# A nanobody against 8-oxo-dGTP diphosphatase

The surface this nanobody covers is a helix and its neighbouring strands, where hydrophobic side chains lie among charged ones. It belongs to 8-oxo-dGTP diphosphatase from Flavobacterium lacus.

Target sequence: MLNVTCAIILFQTKILVTQRSESMKLPLKWEFPGGKLEMGESEEACIIREIKEEINLNILPLKKLSNCIHDYGSFQINLIPFVAKHISGEIHLTEHKAYQLLDKKELLSLDWAEADLPIVEEFLKLEL

Starting nanobody: EVQLVESGGGLVQAGGSLRLSCVASGITVSTYALAWYRQPPGNERDWVATIDEDLLLYADSVKGRFTVSRDNAKNTLYLQMNSLEPEDTATYYCWDNQNLIWGQGTLVTVSS

In silico complex, binder last:
């Protein structure tokens, strides 16, 4: 089981979403960015580190959402989601193919990775 | 070594007030993004307030009731909590967003 943090990043009134590259598993699917939890690292520290590394943004975690366990057949993921606020930095992708800044109502129009769908649905119910 | 030590928690009646302190060592509170979080019994930690230079941010649930401030001479971060409600019952933590360090927490219990 892989423990992976991800962030729903609030960029003022928009939500940052990222697209997986052609070379990744689940190519070209959309996801909330994040990465693997390291030994001895808190979930908050992990998501702050991963977003800085992958997107060049400094974020503040605001709220943890429900973990999502998903079985892709050949591997199982425990996705650990946070709603986070953009503090500073400009978007620069190091691994992802593309990004979009979307309104909340636009989120369901994307071709999401399956593990992310329950997180999108929980986020749509929140009033922040 | 960076350390954050919270104090000032306790039992208070609904409608009352309480001031929490977070004494820092190994950093200077005036130059770091620092925050308050709280963990209600049996729940996840939630963000409460942040101070970053002149920027003050508050969760909607505490806006207008809680005030974050700092005293540079004492290297201390404060959380003034007014108009307390039973839903404010939690362990309150100080957080250094730059060094990724938590304090040990201080328990606040608000009775009805």

Every structure and binding outcome here is computed, not measured. Numbering runs sequentially along each chain, with no antibody scheme. Each mutant is built on the running best and replaces it only if predicted to bind better. Mutations are always in the binder.

## Asn97Val

Problem: Asn97, in CDR3, hydrogen-bonds to the backbone of target Ile59. If we introduce Asn97Val, should we expect the binder to improve?

Solution: No, expect a large decline. The mutant has no reliable modelled pose. Valine's side chain cannot hydrogen-bond, so a likely anchor is gone.

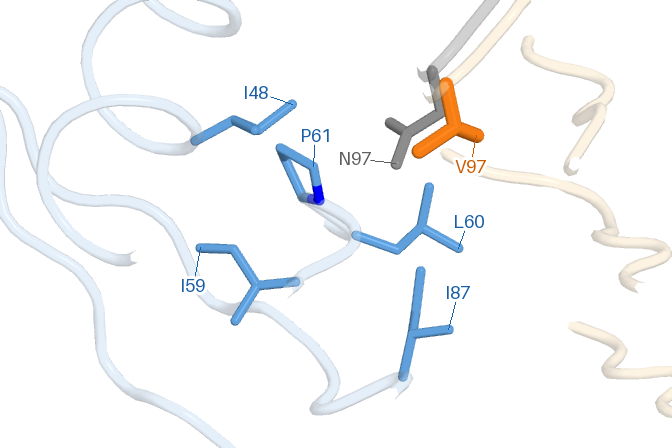
Asn97Val near target Ile59, Leu60 and Pro61, with the old side chain gray, the new one orange and target residues blue. These views use one predicted model apiece and draw its polar contacts as dashes; the text counts only contacts that most of the models share.

## Leu100Gly

Problem: Leu100, in CDR3, rests against Ala45 and Ile48 on the target helix. How would you characterise the effect of Leu100Gly?

Solution: Unfavourable: predicted binding suffers, and the binder's placement becomes uncertain. Glycine probably leaves this hydrophobic patch uncovered and loosens the loop.

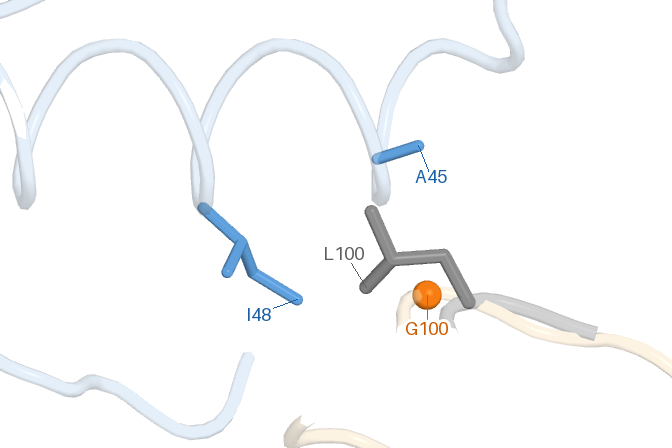
Leu100Gly beside target Ala45 and Ile48.

## Asp52Asn

Problem: Asp52, in CDR2, only grazes target Ile87. Is Asp52Asn likely to hurt the interaction?

Solution: Yes, it is predicted to hurt, and no dependable pose emerges. The mutation removes a negative charge while keeping the shape, but so faint a contact does not explain the loss.

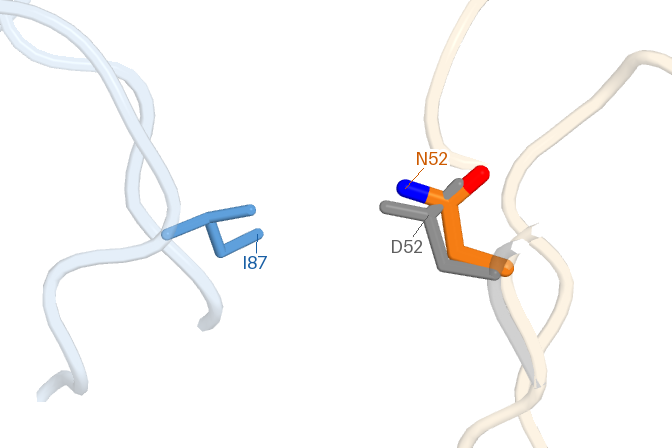
Asp52Asn near target Ile87, with the mutant laid onto the earlier design's pose.

## Leu57Arg and Asn97Ile

Problem: Leu57, in CDR2, lies against target Lys85, while Asn97 bonds to the backbone of target Ile59. Should we expect Leu57Arg with Asn97Ile to improve the binder?

Solution: No, expect a steep decline, with no trustworthy pose. Arginine may repel the lysine, and isoleucine cannot keep the hydrogen bond. We cannot divide the blame between them.

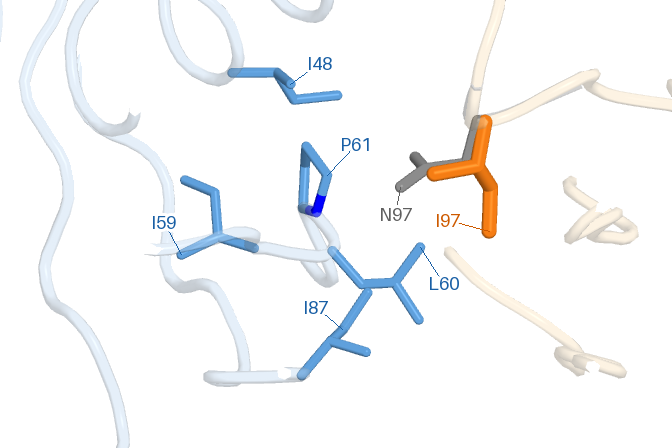
Asn97Ile near target Ile59, Leu60 and Pro61, with the mutant laid onto the earlier design's pose.

## Leu57Asp

Problem: Leu57 makes a nonpolar contact with target Lys85. What effect does Leu57Asp have?

Solution: A favourable one: predicted binding improves, and this becomes the running best. Asp57 forms a salt bridge with Lys85, which apparently outweighs binder Thr50 easing away from target Leu60.

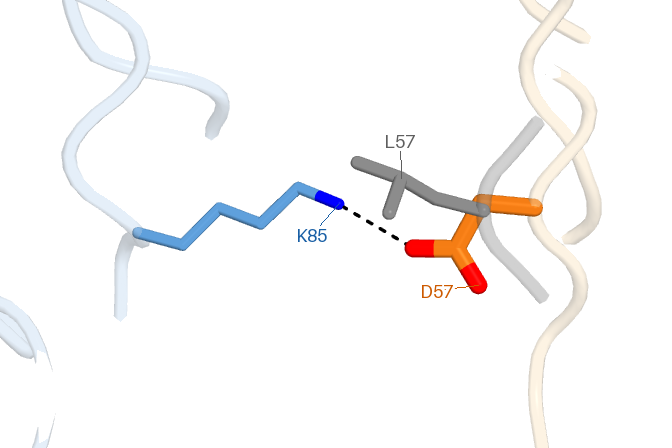
Leu57Asp beside target Lys85.

## Leu100Pro

Problem: Leu100 covers target Ala45 and Ile48. Could you say whether Leu100Pro is likely to hurt?

Solution: Yes, it is predicted to hurt badly, leaving the pose in doubt. Proline reaches less far than leucine and constrains the backbone, so it may both lose the contact and distort CDR3.

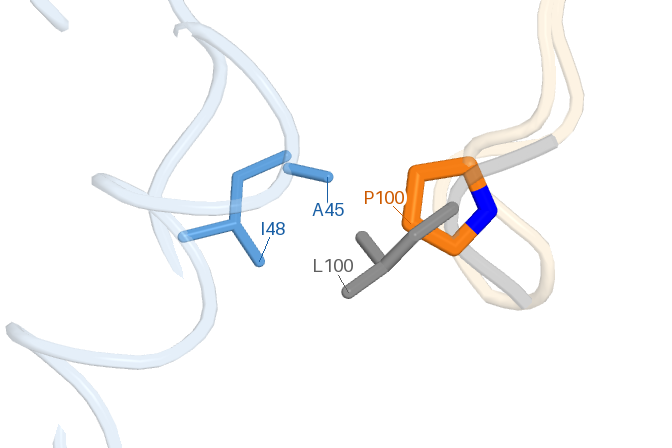
Leu100Pro beside target Ala45 and Ile48.

## Asp57Glu and Leu100Phe

Problem: Asp57 pairs with target Lys85, and Leu100 sits on target Ala45 and Ile48. If we introduce Asp57Glu and Leu100Phe, should the binder improve?

Solution: No, expect a large decline, with no convincing placement. Charge and hydrophobicity are preserved, but both side chains grow. Either could be too large for its site.

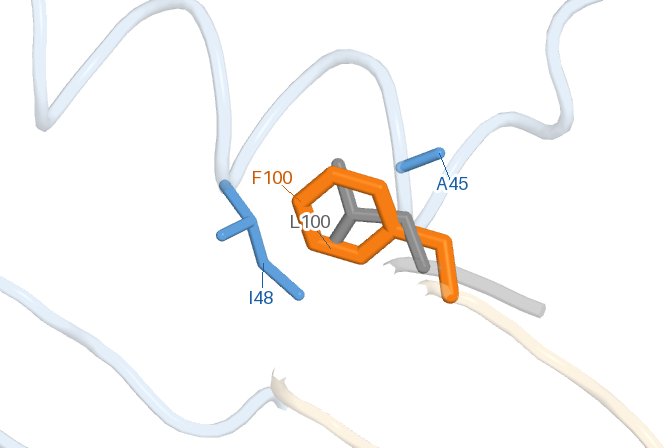
Leu100Phe beside target Ala45 and Ile48.

## Thr50Gly

Problem: Thr50, in CDR2, now only brushes target Leu60. Characterise the effect of Thr50Gly.

Solution: Strongly unfavourable: predicted binding drops, and the pose is unresolved. That light contact hardly accounts for it. Perhaps glycine leaves a gap or destabilises the binder's own strand.

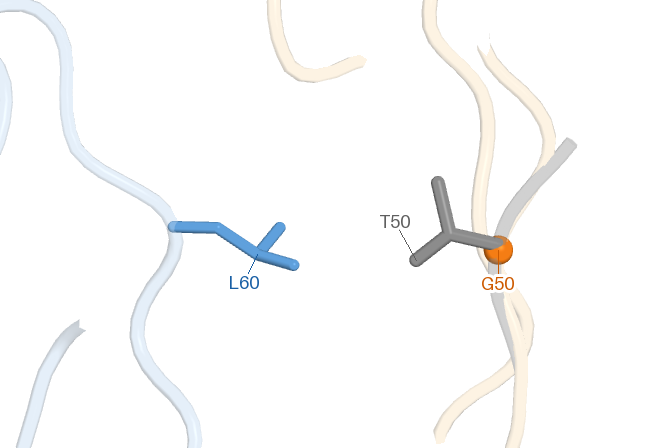
Thr50Gly near target Leu60, with the mutant laid onto the earlier design's pose.

## Asp57Asn

Problem: Asp57 holds a salt bridge with target Lys85. Is Asp57Asn likely to weaken the interaction?

Solution: Yes, the prediction is weaker binding. Asn57 still hydrogen-bonds to Lys85, and binder Tyr37 gains packing on target Pro61. With the shape nearly unchanged, the missing charge is the likely cost.

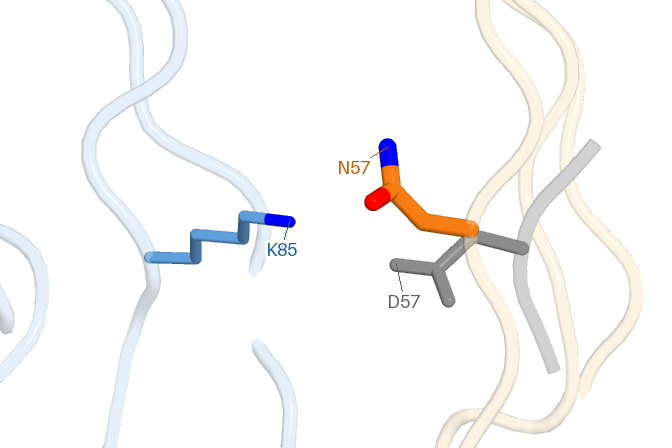
Asp57Asn beside target Lys85.

## Trp95Tyr

Problem: Trp95, in CDR3, spreads over Glu44, Ala45 and Ile48 of the target helix. Should we expect improvement from Trp95Tyr?

Solution: No, expect a sharp decline, and no secure pose. Tyrosine is aromatic too, but its smaller ring probably cannot cover the same stretch of helix.

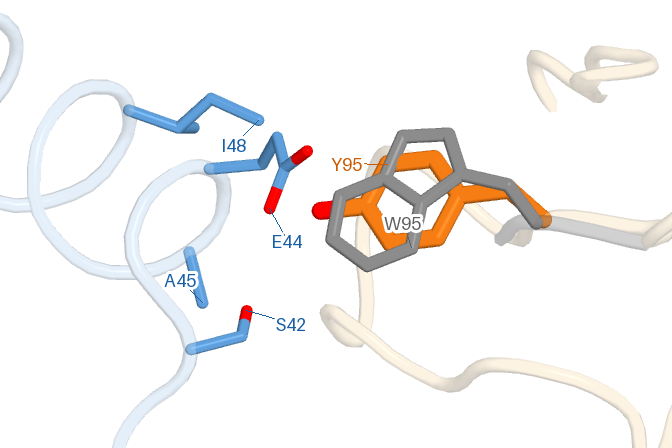
Trp95Tyr near target Ser42, Glu44, Ala45 and Ile48.

## Asp57Gln

Problem: Asp57 offers its negative charge to target Lys85. How would you describe the effect of Asp57Gln?

Solution: Very unfavourable: predicted binding suffers greatly. Gln57 scarcely reaches Lys85. Binder Thr50 regains its packing on target Leu60, but binder Trp47 loses both its contact there and its backbone hydrogen bond with target Leu62. The salt bridge from binder Arg45 to target Glu44 also breaks. A longer, neutral side chain seems to unsettle the wider interface.

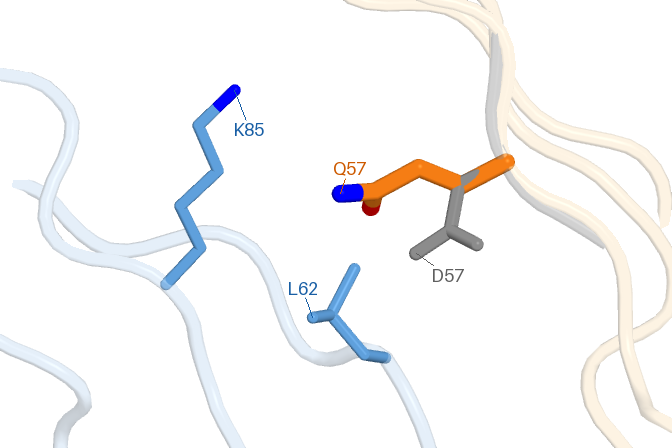
Asp57Gln with target Leu62 and Lys85, the old binder laid onto the new pose.

## Asn97Met

Problem: In the running best, Asn97 bonds to the backbone of target Ile59 and leans on target Leu60. Is Asn97Met likely to hurt?

Solution: Yes, severely, by prediction, and the binder cannot be placed with confidence. Like valine and isoleucine, methionine lacks the amide, which suggests that hydrophobic bulk cannot replace this hydrogen bond.

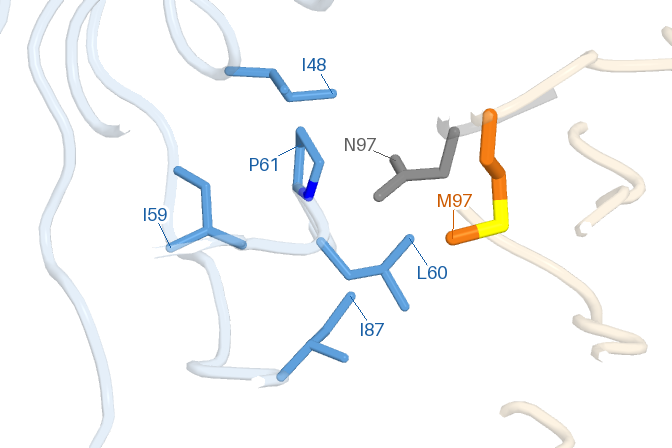
Asn97Met near target Ile59, Leu60 and Pro61.

## Asp57Gln and Leu100Ile

Problem: Asp57 bridges to target Lys85, and Leu100 meets target Ala45 and Ile48. If we combine Asp57Gln with Leu100Ile, should we expect improvement?

Solution: No, expect a large decline, without a credible pose. Asp57Gln alone has a similarly heavy predicted cost, so we learn little about isoleucine.

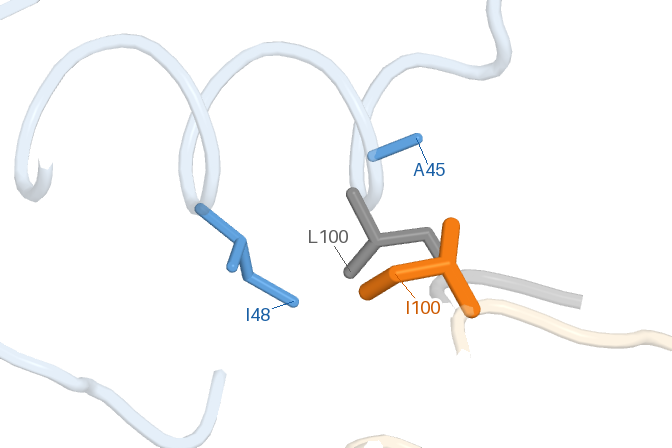
Leu100Ile beside target Ala45 and Ile48.

## Thr50Tyr and Leu100Ile

Problem: Thr50 skims target Leu60, while Leu100 lies on target Ala45 and Ile48. Characterise the joint effect of Thr50Tyr and Leu100Ile.

Solution: Favourable: predicted binding improves, and both mutations enter the running best. Tyr50 packs against target Leu60 and Ile87, and Ile100 keeps leucine's partners. Two salt bridges disappear: binder Glu44 to target Lys64, and binder Arg45 to target Glu44. The ring's added coverage may outweigh them, though this pair alone cannot assign credit.

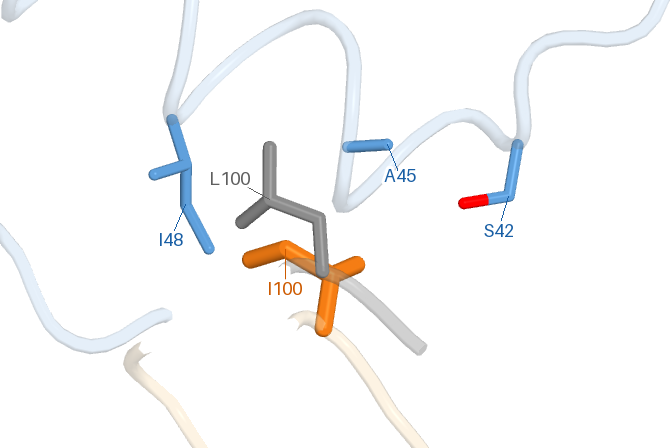
Leu100Ile near target Ser42, Ala45 and Ile48.

## Ile100Leu

Problem: Ile100 contacts target Ala45 and Ile48. Is Ile100Leu likely to hurt the interaction?

Solution: No, it is predicted to help, and it is carried forward. Leu100 touches the same residues, but both salt bridges return and binder Trp95 packs on target Glu44 again, while binder Asn97 slips off target Leu60. Leucine, branching farther from the backbone, may seat the binder better. With leucine restored, the earlier gain can be credited to Tyr50.

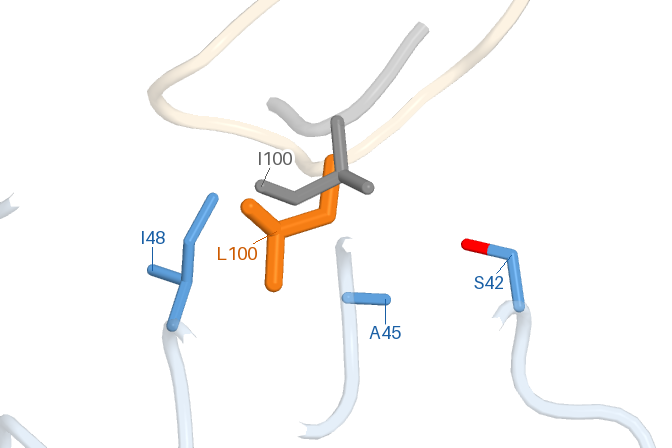
Ile100Leu near target Ser42, Ala45 and Ile48.

## Asp57Leu

Problem: Asp57 still forms its salt bridge with target Lys85. If we introduce Asp57Leu, should we expect the binder to improve?

Solution: Yes, improvement is expected, and this becomes the running best. Leu57 packs along Lys85, and binder Leu55 gains contact with target Ile87. Aspartate is preferred with Thr50, yet leucine is preferred with Tyr50. Plausibly the ring creates a hydrophobic cluster that leucine extends, making the charge less valuable.

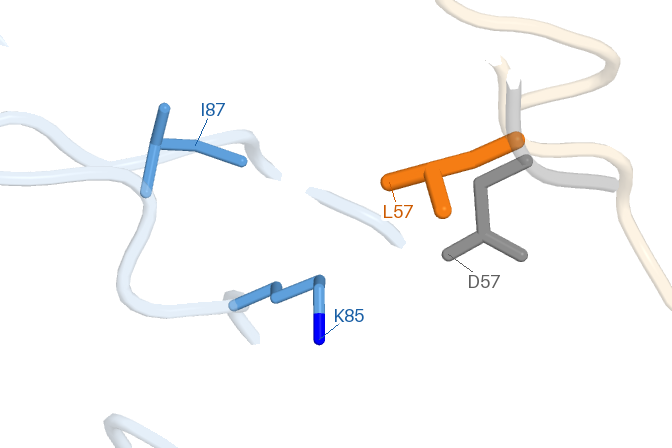
Asp57Leu near target Lys85 and Ile87.

## The overall best

The overall best is this last mutant. It has a confidently modelled interface and is predicted to bind far better than the starting nanobody. Since positions 57 and 100 are back to leucine, its only net mutation is Thr50Tyr.

Final sequence: EVQLVESGGGLVQAGGSLRLSCVASGITVSTYALAWYRQPPGNERDWVAYIDEDLLLYADSVKGRFTVSRDNAKNTLYLQMNSLEPEDTATYYCWDNQNLIWGQGTLVTVSS

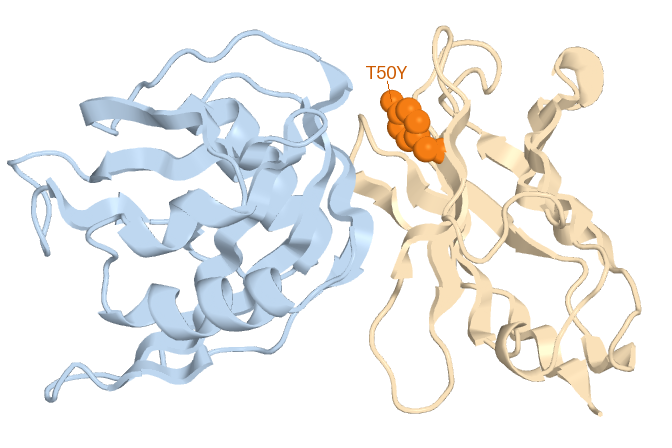
The final complex, with the target pale blue, the binder pale orange and the side chain that differs from the start as orange spheres.

## What this target wants

On the target helix, the predictions favor hydrophobic side chains of well-matched shape: binder Trp95 across Glu44, Ala45 and Ile48, and binder Leu100 on Ala45 and Ile48. On the strands, they favor binder Asn97 bonding to the Ile59 backbone and binder Tyr50 spanning Leu60 and Ile87, with binder Leu55 nearby. Facing target Lys85, binder position 57 does best as leucine when Tyr50 is present, and as aspartate with Thr50.

The framework supplies further modelled contacts, though no mutant tests them. Binder Tyr37 and Trp47 hydrogen-bond to the backbone of target Pro61 and Leu62, respectively. Binder Glu44 and Arg45 pair with target Lys64 and Glu44, and binder Trp102 meets target Ser42 and Glu44.

In the binder, the predictions argue against hydrophobic replacements at 97, tyrosine at 95, glycine at 50 or 100, proline or isoleucine at 100, and neutral amides at 52 or 57. Arg57, Glu57 and Phe100 appear only in unfavourable pairs, so the case against each is weaker. Above all, they favor rechecking a position once its neighbours change.